The starting design is a 63-residue, three-helix minibinder against a bacterial methyltransferase type 11 domain-containing protein.

Target: MEKEALKKIWLQEEEAAHIHGWDFSHINGKYDEERDLPWNYRETVGRYLKPDMKLLDLDTGGGEFLLSLGHPCGSLAATENYPPNAALCREKLLPLGIDFRQADSGGRLPFDSGSFDMIINRHGNFNPDEISRTLKPGGIFVTEQVGAENDRELVALLLKDVPELPFPEQYLEKARAAFEKSGFCVLEAQEAFRPIKFWDVGALVWFARIIEWEFPGFQVESCLENLYRAQEILERDGVIEGQIHRFLLAAKKRG

Starting binder: MFDDFDFFLFLLEEFLFYYRHKFADGDDDFDEFEEKLRRMLRRLFGDDEDEVEEAMEFFRRHF

Co-folded model of the target and the binder:
């Protein structure tokens, strides 16, 4: 295809909004990701959660995941810092007997020392010392996180000037070391790099504009030579491939 | 395999991770958070404010 025809298509994709009536079919055949992580967060939480445990969910959002666990509400606590979600949680969770408190999960937690048998956190920030303080001895922490190298191959492909990693500490080994330093014994430690695939450079342009925080400064005009090179890779190899980065840590407080 | 709705959940998961960690440094600018989320959703749904607001409510309920 001629370069000018490609440029015109990509400029259109950069500005396109393709989703109408919650129909995401536009992406069919243009993108795929491998979603088969060697773990499942909900299943991991379920393996450790016993019926009489007191459980704290950090950054519970709207509380839907927490409620889905089917655990006795009188044994649940939750935090959320985003004000609309905190308001929703007060409205939805407090009447059920869940101990909800508005708080920053990366700071000092608004609970007494030794309050919980289990603490969980998905994709949120956390402070290992505060998690240790609020857990009982033998208590368990479970987290699933996005890793530092998420989409990095695609960033390097598309951007003229590749930025430093935005979250350079997001590695399993660094999280493991931090929790060991805070008095934990690691029970499970798993890290995965799974393929993310594109069969259309226009879909990749659209993707980069949607998750703009991973592609700072991306514009079709300024990154045009990189896009032509991506098109050559696609024509040569039949696919453009990057990797999503995830890790999971389950740790037990000593003692 | 991949479900169209699962792609939307993937985008929200990526957004959630980034902004939870970005605001971890004590910068609690929730107006910026909402502005960024609305901008992402407008890139998905366009200027259909009913769909954008429906997606905002979906995010609040599930994330």
């Amino acid at each position: 295809m001629e370069k000018e025809a490609l440029k015109k298509i990509w400029l259109q994709e950069e500005e396109a909004a393709h989703i109408h009536g919650w129909d995401f079919s536009h992406i069919n055949g243009k993108y795929d990701e491998e979603r088969d992580l060697p773990w499942n967060y909900r299943e991991t939480v379920g393996r450790y959660l016993k019926p009489d445990m007191k459980l704290l969910d950090l950054d519970t959002g709207g509380g839907e995941f927490l409620l889905s666990l089917g655990h006795p509400c009188g044994s649940l606590a939750a935090t959320e810092n985003y004000p609309p979600n905190a308001a929703l949680c007060r409205e939805k969770l407090l009447p059920l007997g869940i101990d909800f408190r508005q708080a920053d999960s990366g700071g000092r937690l608004p609970f007494d020392s030794g309050s919980f048998d289990m603490i969980i956190n998905r994709h949120g920030n956390f402070n290992p010392d505060e998690i240790s303080r609020t857990l009982k001895p033998g208590g368990i922490f479970v987290t699933e996180q996005v890793g530092a190298e998420n989409d990095r191959e695609l960033v390097a492909l598309l951007l003229k000037d590749v930025p430093e990693l935005p979250f350079p500490e997001q590695y399993l080994e660094k999280a493991r070391a931090a929790f060991e330093k805070s008095g934990f014994c690691v029970l499970e430690a798993q890290e995965a790099f799974r393929p993310i695939k594109f069969w259309d450079v226009g879909a990749l342009v659209w993707f980069a504009r949607i998750i703009e925080w991973e592609f700072p400064g991306f514009q079709v005009e300024s990154c045009l030579e990189n896009l032509y090179r991506a098109q050559e890779i696609l024509e040569r190899d039949g696919v453009i491939e990057g990797q999503i980065h995830r890790f999971l840590l389950a740790a037990k407080k000593r003692g | 395999m991949f479900d169209d709705f699962d792609f939307f959940l993937f985008l929200l998961e990526e957004f959630l991770f980034y902004y939870r960690h970005k605001f971890a440094d004590g910068d609690d600018d929730f107006d910026e958070f909402e502005e960024k989320l609305r901008r992402m959703l407008r890139r998905l749904f366009g200027d259909d404010e009913d769909e954008v607001e429906e997606a905002m409510e979906f995010f609040r309920r599930h994330f």

Helix 1 supplies most of the interface. Its early phenylalanines lie against target Trp22, Phe24, Trp206 and Phe207, while its Glu13, Arg20 and His21 hydrogen-bond around target His123. Helix 2 reaches target Tyr82 and Ile210, and helix 3 adds scattered contacts.

All structures and binding outcomes here are predictions, with no experiment behind them. Each step edits the template, the best design so far. Edited residues are the binder's, and the partners they touch are the target's.

## Step 1: Glu14Leu + Arg20Tyr

Glu14 pairs with Arg246 but sits near acidic Asp151 and Glu214. Arg20 pairs with Glu80 and hydrogen-bonds to the Asp59 and Arg122 backbones. Predicted binding after these edits is worse than the template's. Leu14 finds Val146, Ile211 and Trp213. Tyr20 hydrogen-bonds to Glu80 but forfeits the salt bridge and both backbone bonds, which may outweigh the new packing.

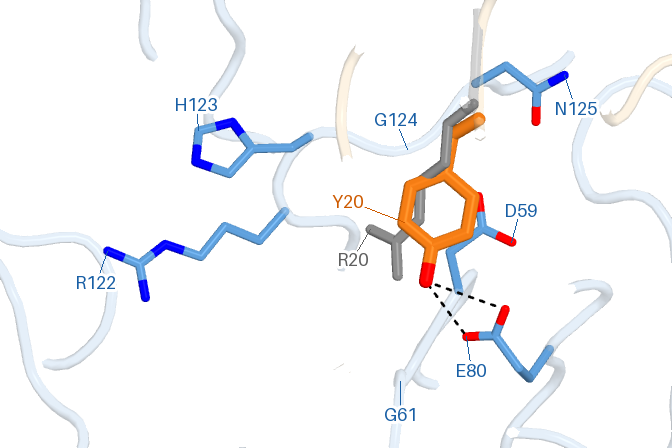
Arg20Tyr near target Asp59, Glu80 and Arg122, with the old side chain gray, the new orange and target residues blue. In every panel, a dashed line is a polar contact in that particular model; the text goes by what most predictions agree on, which may be fewer bonds.

## Step 2: Tyr18Val + Phe30Leu

Tyr18 rests against Phe167 and Trp213, and Phe30 against Asn81, Tyr82 and Pro83. The pair produces far looser modelled binding. Val18 keeps both partners, while Leu30 loses Asn81. The smaller side chains probably cover these surfaces less fully.

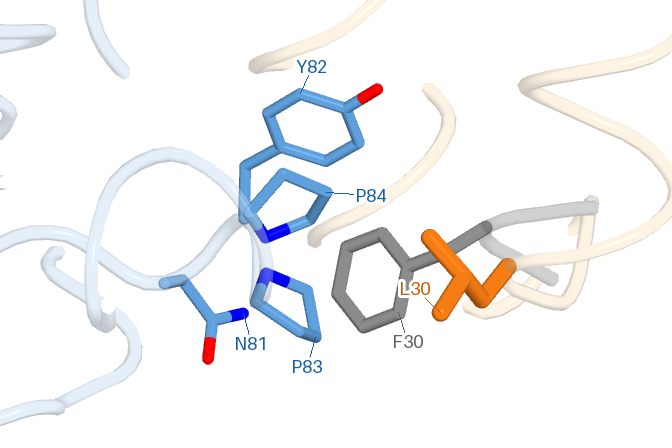
Phe30Leu beside target Asn81, Tyr82 and Pro83.

## Step 3: Arg20Tyr + Asp25Gln

Arg20 holds Glu80 and two backbone groups, while Asp25, in a loop, has no lasting partner. The computed outcome is a loss. Gln25 reaches Asn125 and Tyr20 keeps the Asp59 bond, but the missing salt bridge and Arg122 bond likely matter more.

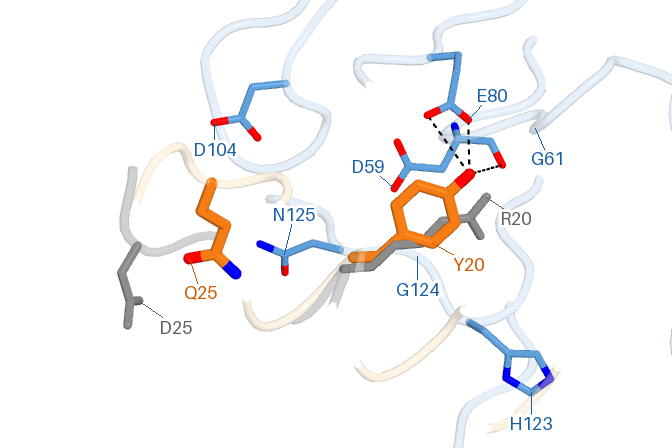
Arg20Tyr + Asp25Gln near target Asp59, Glu80 and Asn125.

## Step 4: Phe33Arg + Arg60His

Phe33 leans on Tyr82, and Arg60 contacts Gly62, Pro84 and Asn85. Predicted binding is better, and this becomes the template. Arg33 retains Tyr82, and His60 retains Pro84 and Asn85. Elsewhere, binder Asp6 gains a salt bridge to target Arg35, and binder Tyr19 meets target Trp213. The benefit may be indirect, and neither edit can claim it alone.

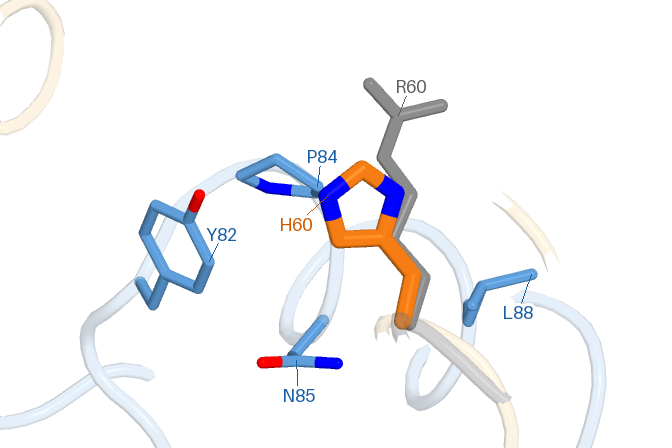
Arg60His beside target Pro84 and Asn85.

## Step 5: Leu12Ser + Asp25Arg

Neither original residue touches the target consistently. The edits produce far looser predicted binding. No reliable bound arrangement emerges, so contacts cannot explain it. Possibly serine weakens helix 1 or the binder's core.

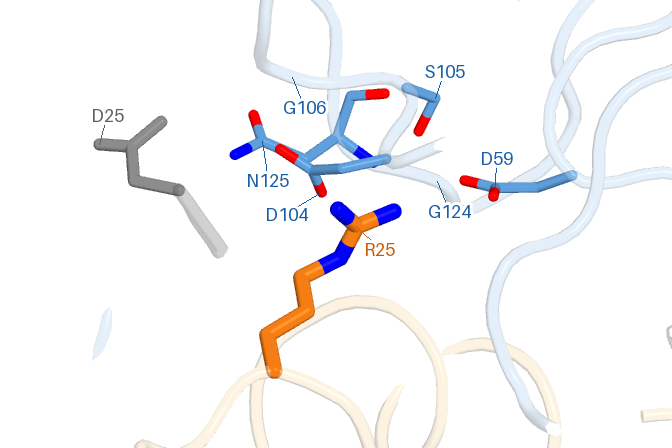
Asp25Arg, laid onto the earlier design's pose, near target Asp104 and Asn125.

## Step 6: Arg20Tyr + Phe58Tyr

Arg20 still bridges to Glu80, while Phe58 has no persistent contact in this template. The modelled outcome is a large loss. Tyr58 meets Trp22, and Tyr20 again gives up the salt bridge and Arg122 bond. That plausibly contributes, though it leaves the size of the drop unexplained.

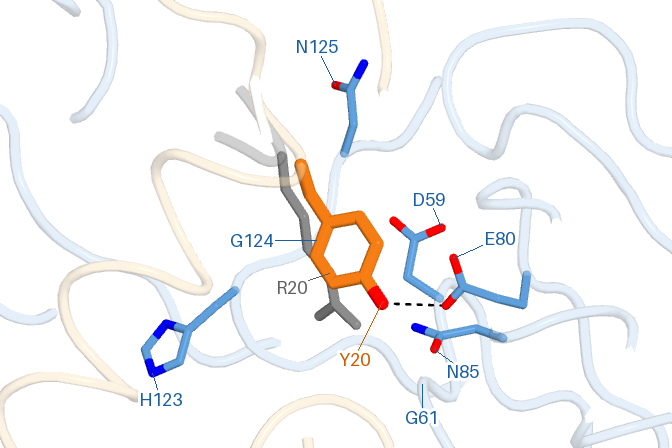
Arg20Tyr among target Asp59, Glu80 and Gly124.

## Step 7: Tyr18Phe + Arg20Leu

Tyr18 lies on Phe167 and Trp213, and Arg20 bonds to Asp59, Glu80 and Arg122. Binding is expected to be far worse than the template's, and the binder cannot be placed with confidence. Leucine's inability to make side-chain hydrogen bonds is my suspect, though the lost tyrosine hydroxyl could also count.

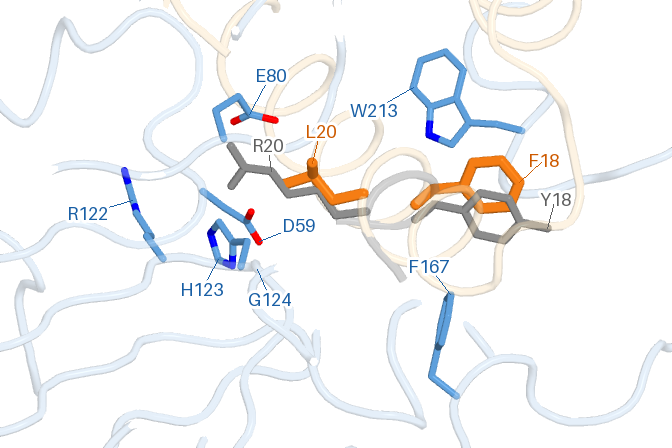
Tyr18Phe + Arg20Leu with target Asp59, Glu80, Phe167 and Trp213.

## Step 8: Glu14Asp + Arg33Phe

Glu14 bonds to Asn150 and Arg246, and Arg33 rests on Tyr82. Together the edits produce looser computed binding. Both new residues keep those partners, but the binder's Asp6 and Tyr19 contacts from step 4 vanish, as does its Glu34 bond to target Tyr82. This hints that Arg33 helps seat the binder, although the shorter Asp14 may share the blame.

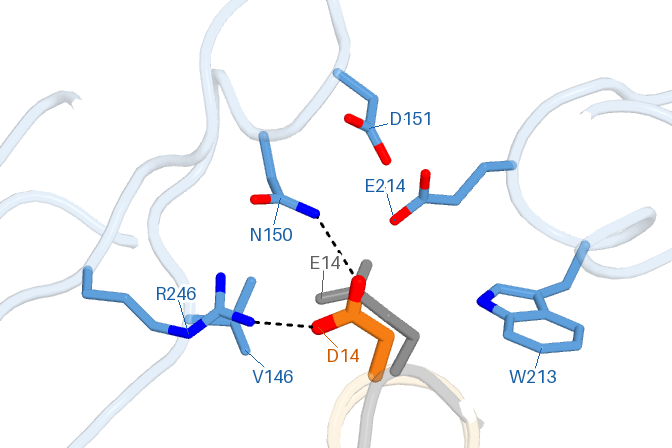
Glu14Asp near target Asn150, Asp151, Glu214 and Arg246.

## Step 9: Phe17Met + Phe63Tyr

Phe17 nestles among His123, Val146, Phe167 and Gln170, while Phe63 only grazes the target. The predicted result is a large loss. Tyr63 makes a backbone hydrogen bond with Asn85, but Met17 keeps only Val146 and Phe167, and binder His21 loses its bonds to the target's His123 and Gly124 backbone. The Phe17 ring may help position that neighbor.

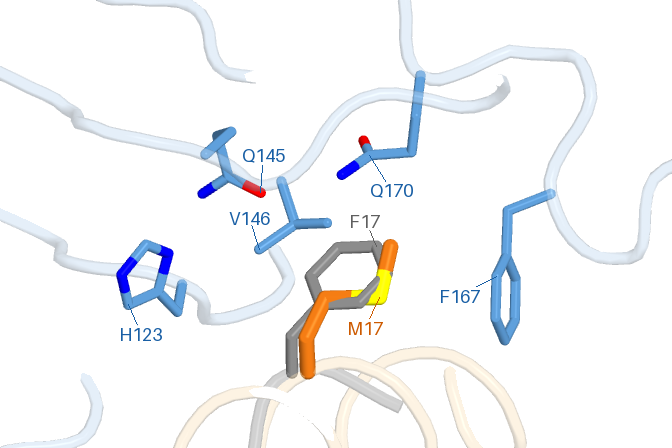
Phe17Met among target His123, Val146, Phe167 and Gln170.

## Step 10: Glu14Leu + Leu16Ala

Glu14 holds Asn150 and Arg246 close to acidic Asp151 and Glu214, and Leu16 just brushes His123. Modelled binding is better, making this the new template. Leu14 settles against Val146 and Ile211, while Ala16 stays marginal. Trading charge repulsion for hydrophobic packing probably helps, even though binder Arg20 loses its salt bridge. If so, Tyr20 masked the benefit in step 1, but alanine may contribute too.

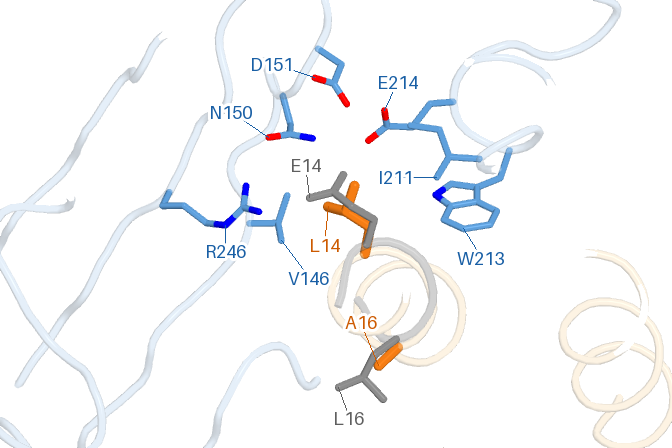
Glu14Leu + Leu16Ala with target Val146, Asp151, Ile211 and Glu214.

## Step 11: Phe7Leu + Arg20Tyr

Phe7 touches Ile27, Tyr31, Trp206 and Phe207, and Arg20 retains its bonds to the Asp59 and Arg122 backbones. The pair produces looser predicted binding. Leu7 reaches only Trp206, and Tyr20 trades those backbone bonds for one to Glu80. Either change could be responsible.

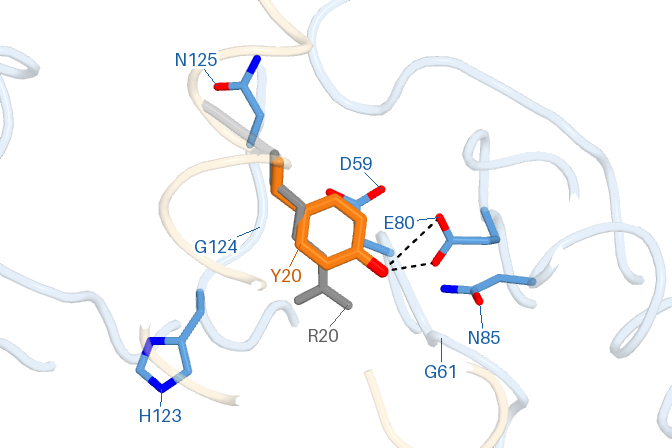
Arg20Tyr beside target Asp59, Glu80 and Gly124.

## Step 12: Leu12Ala + Arg20Tyr

Leu12 has no regular target partner, while Arg20 grips the target backbone. The computed outcome is a large loss. Ala12 gains nothing, and Tyr20 bonds to Gly61 and Glu80 instead. Binder Phe17 slips off target His123, and binder His21 off target Asn125. As in step 5, shrinking Leu12 may also disturb the fold.

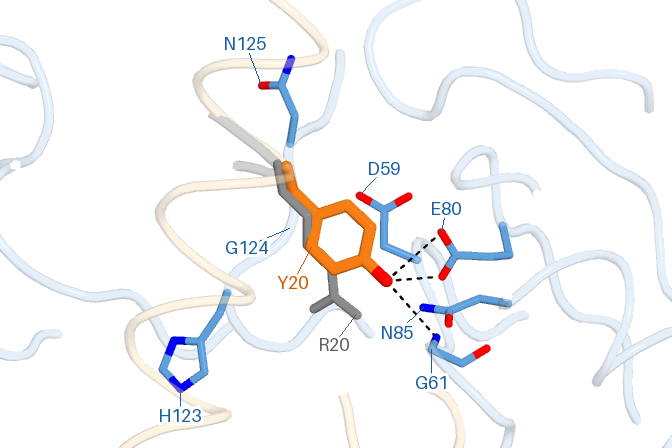
Arg20Tyr near target Asp59, Gly61 and Glu80.

## Step 13: Phe7Leu + Arg39Asn

Phe7 occupies its largely aromatic patch, and Arg39 only skims Glu212. Predicted binding is about on par with the template, which stays. Leu7 again keeps only Trp206 and Asn39 has no stable partner, but binder Lys36 picks up target Glu212, perhaps compensating. This points toward Tyr20 as the main cost in step 11.

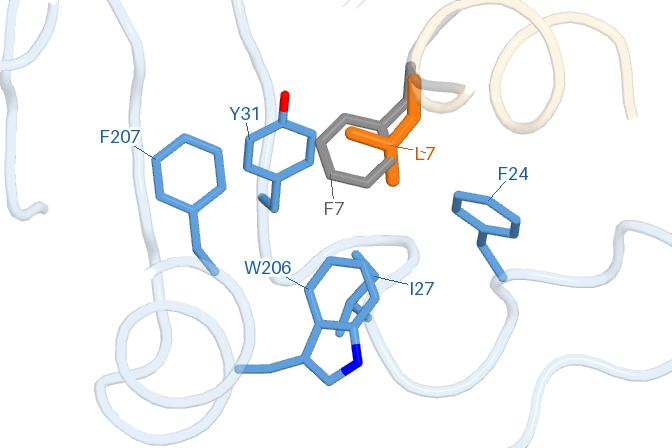
Phe7Leu among target Ile27, Tyr31, Trp206 and Phe207.

## Step 14: Tyr18Met + Phe30Tyr

Tyr18 covers Phe167 and Trp213, and Phe30 spans Asn81 to Pro83. These edits produce looser modelled binding. Met18 keeps both partners, and Tyr30 even hydrogen-bonds to Asn81. The contacts don't explain the loss, though position 18 may prefer a ring.

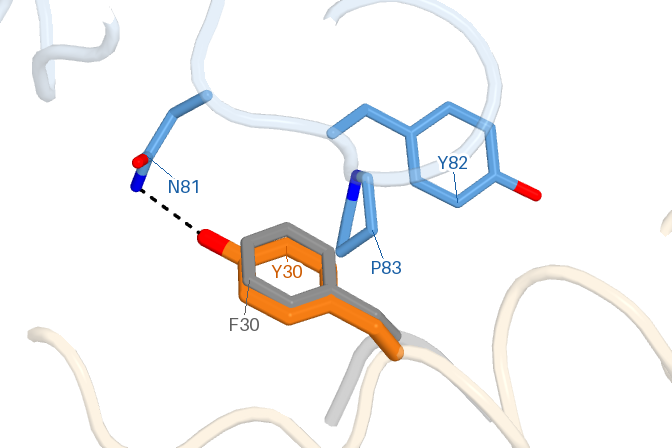
Phe30Tyr against target Asn81, Tyr82 and Pro83.

## Step 15: Arg43Phe + His60Thr

Arg43 pairs with Glu212 and bonds to the Arg209 backbone, while His60 contacts Gly62, Tyr82 and Pro84. The predicted outcome is a large loss. Phe43 lies against target Glu14, Glu15, Ala17, Arg209 and Ile210, and Thr60 drops Gly62 and Pro84 while gaining Asn85. Replacing polar bonds with a greasy ring beside acids is a plausible cost, as is the lost histidine packing.

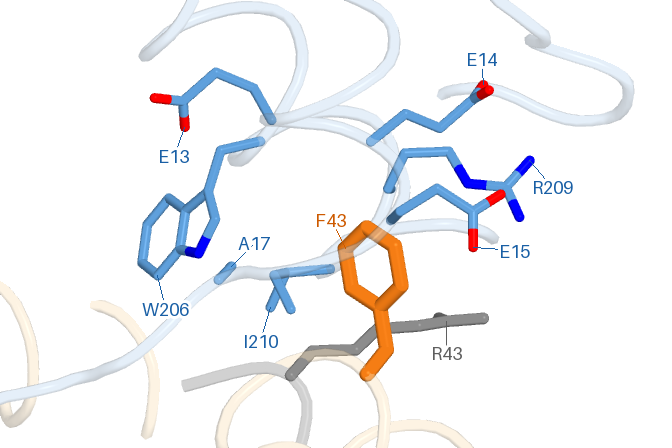
Arg43Phe near target Glu14, Glu15, Ala17 and Arg209.

## Step 16: Phe10Arg + Phe30Met

Phe10 contacts Glu33, Ile196, Phe207 and Ile244, and Phe30 sits on the Tyr82 loop. Computed binding is roughly on par with the template, so neither edit is kept. Met30 preserves the loop contacts. Arg10 sheds the hydrophobic partners and approaches positive Arg246, but a new salt bridge to Glu33 may offset this.

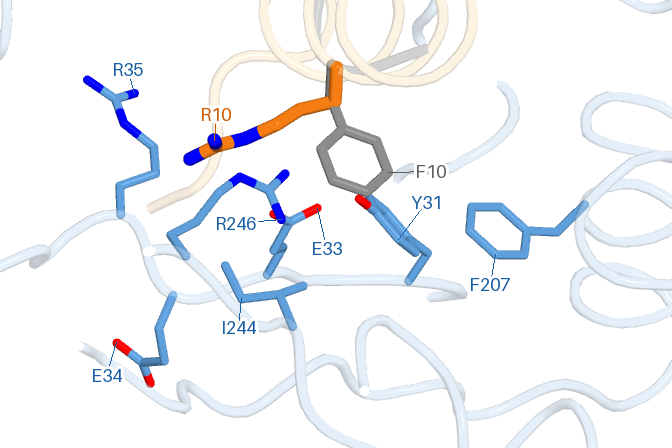
Phe10Arg near target Glu33, Phe207, Ile244 and Arg246.

## What the target wants

The best design comes from step 10 and carries Glu14Leu + Leu16Ala + Phe33Arg + Arg60His. Its interface is confidently modelled, and its predicted binding is far better than the start's.

Final binder: MFDDFDFFLFLLELFAFYYRHKFADGDDDFDEREEKLRRMLRRLFGDDEDEVEEAMEFFHRHF

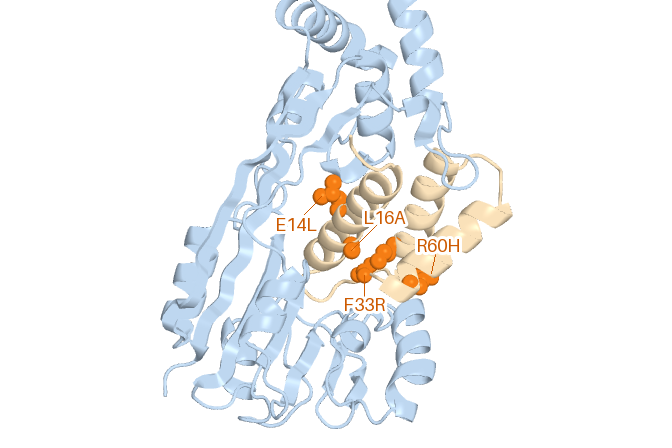
The final complex, target pale blue and binder pale orange, with side chains changed from the start as orange spheres.

The predictions favor a hydrophobic face on helix 1, with Leu14 against target Val146 and Ile211, and rings at binder positions 17 and 18 around target Phe167. Beside it they favor polar anchors: binder Glu13 facing target arginines, and binder Arg20 and His21 bonding to target backbone. On the other helices, they favor Arg43 by target Glu212, and Arg33 with His60 at the target's Tyr82 loop. Binder positions 7, 10 and 30 tolerate some change.

Because the edits came in pairs, these individual preferences remain inferences. Still, every variant replacing Arg20 or Tyr18 is predicted to bind worse. The models also caution against shrinking Leu12, removing the Phe17 ring, or combining Phe43 with Thr60.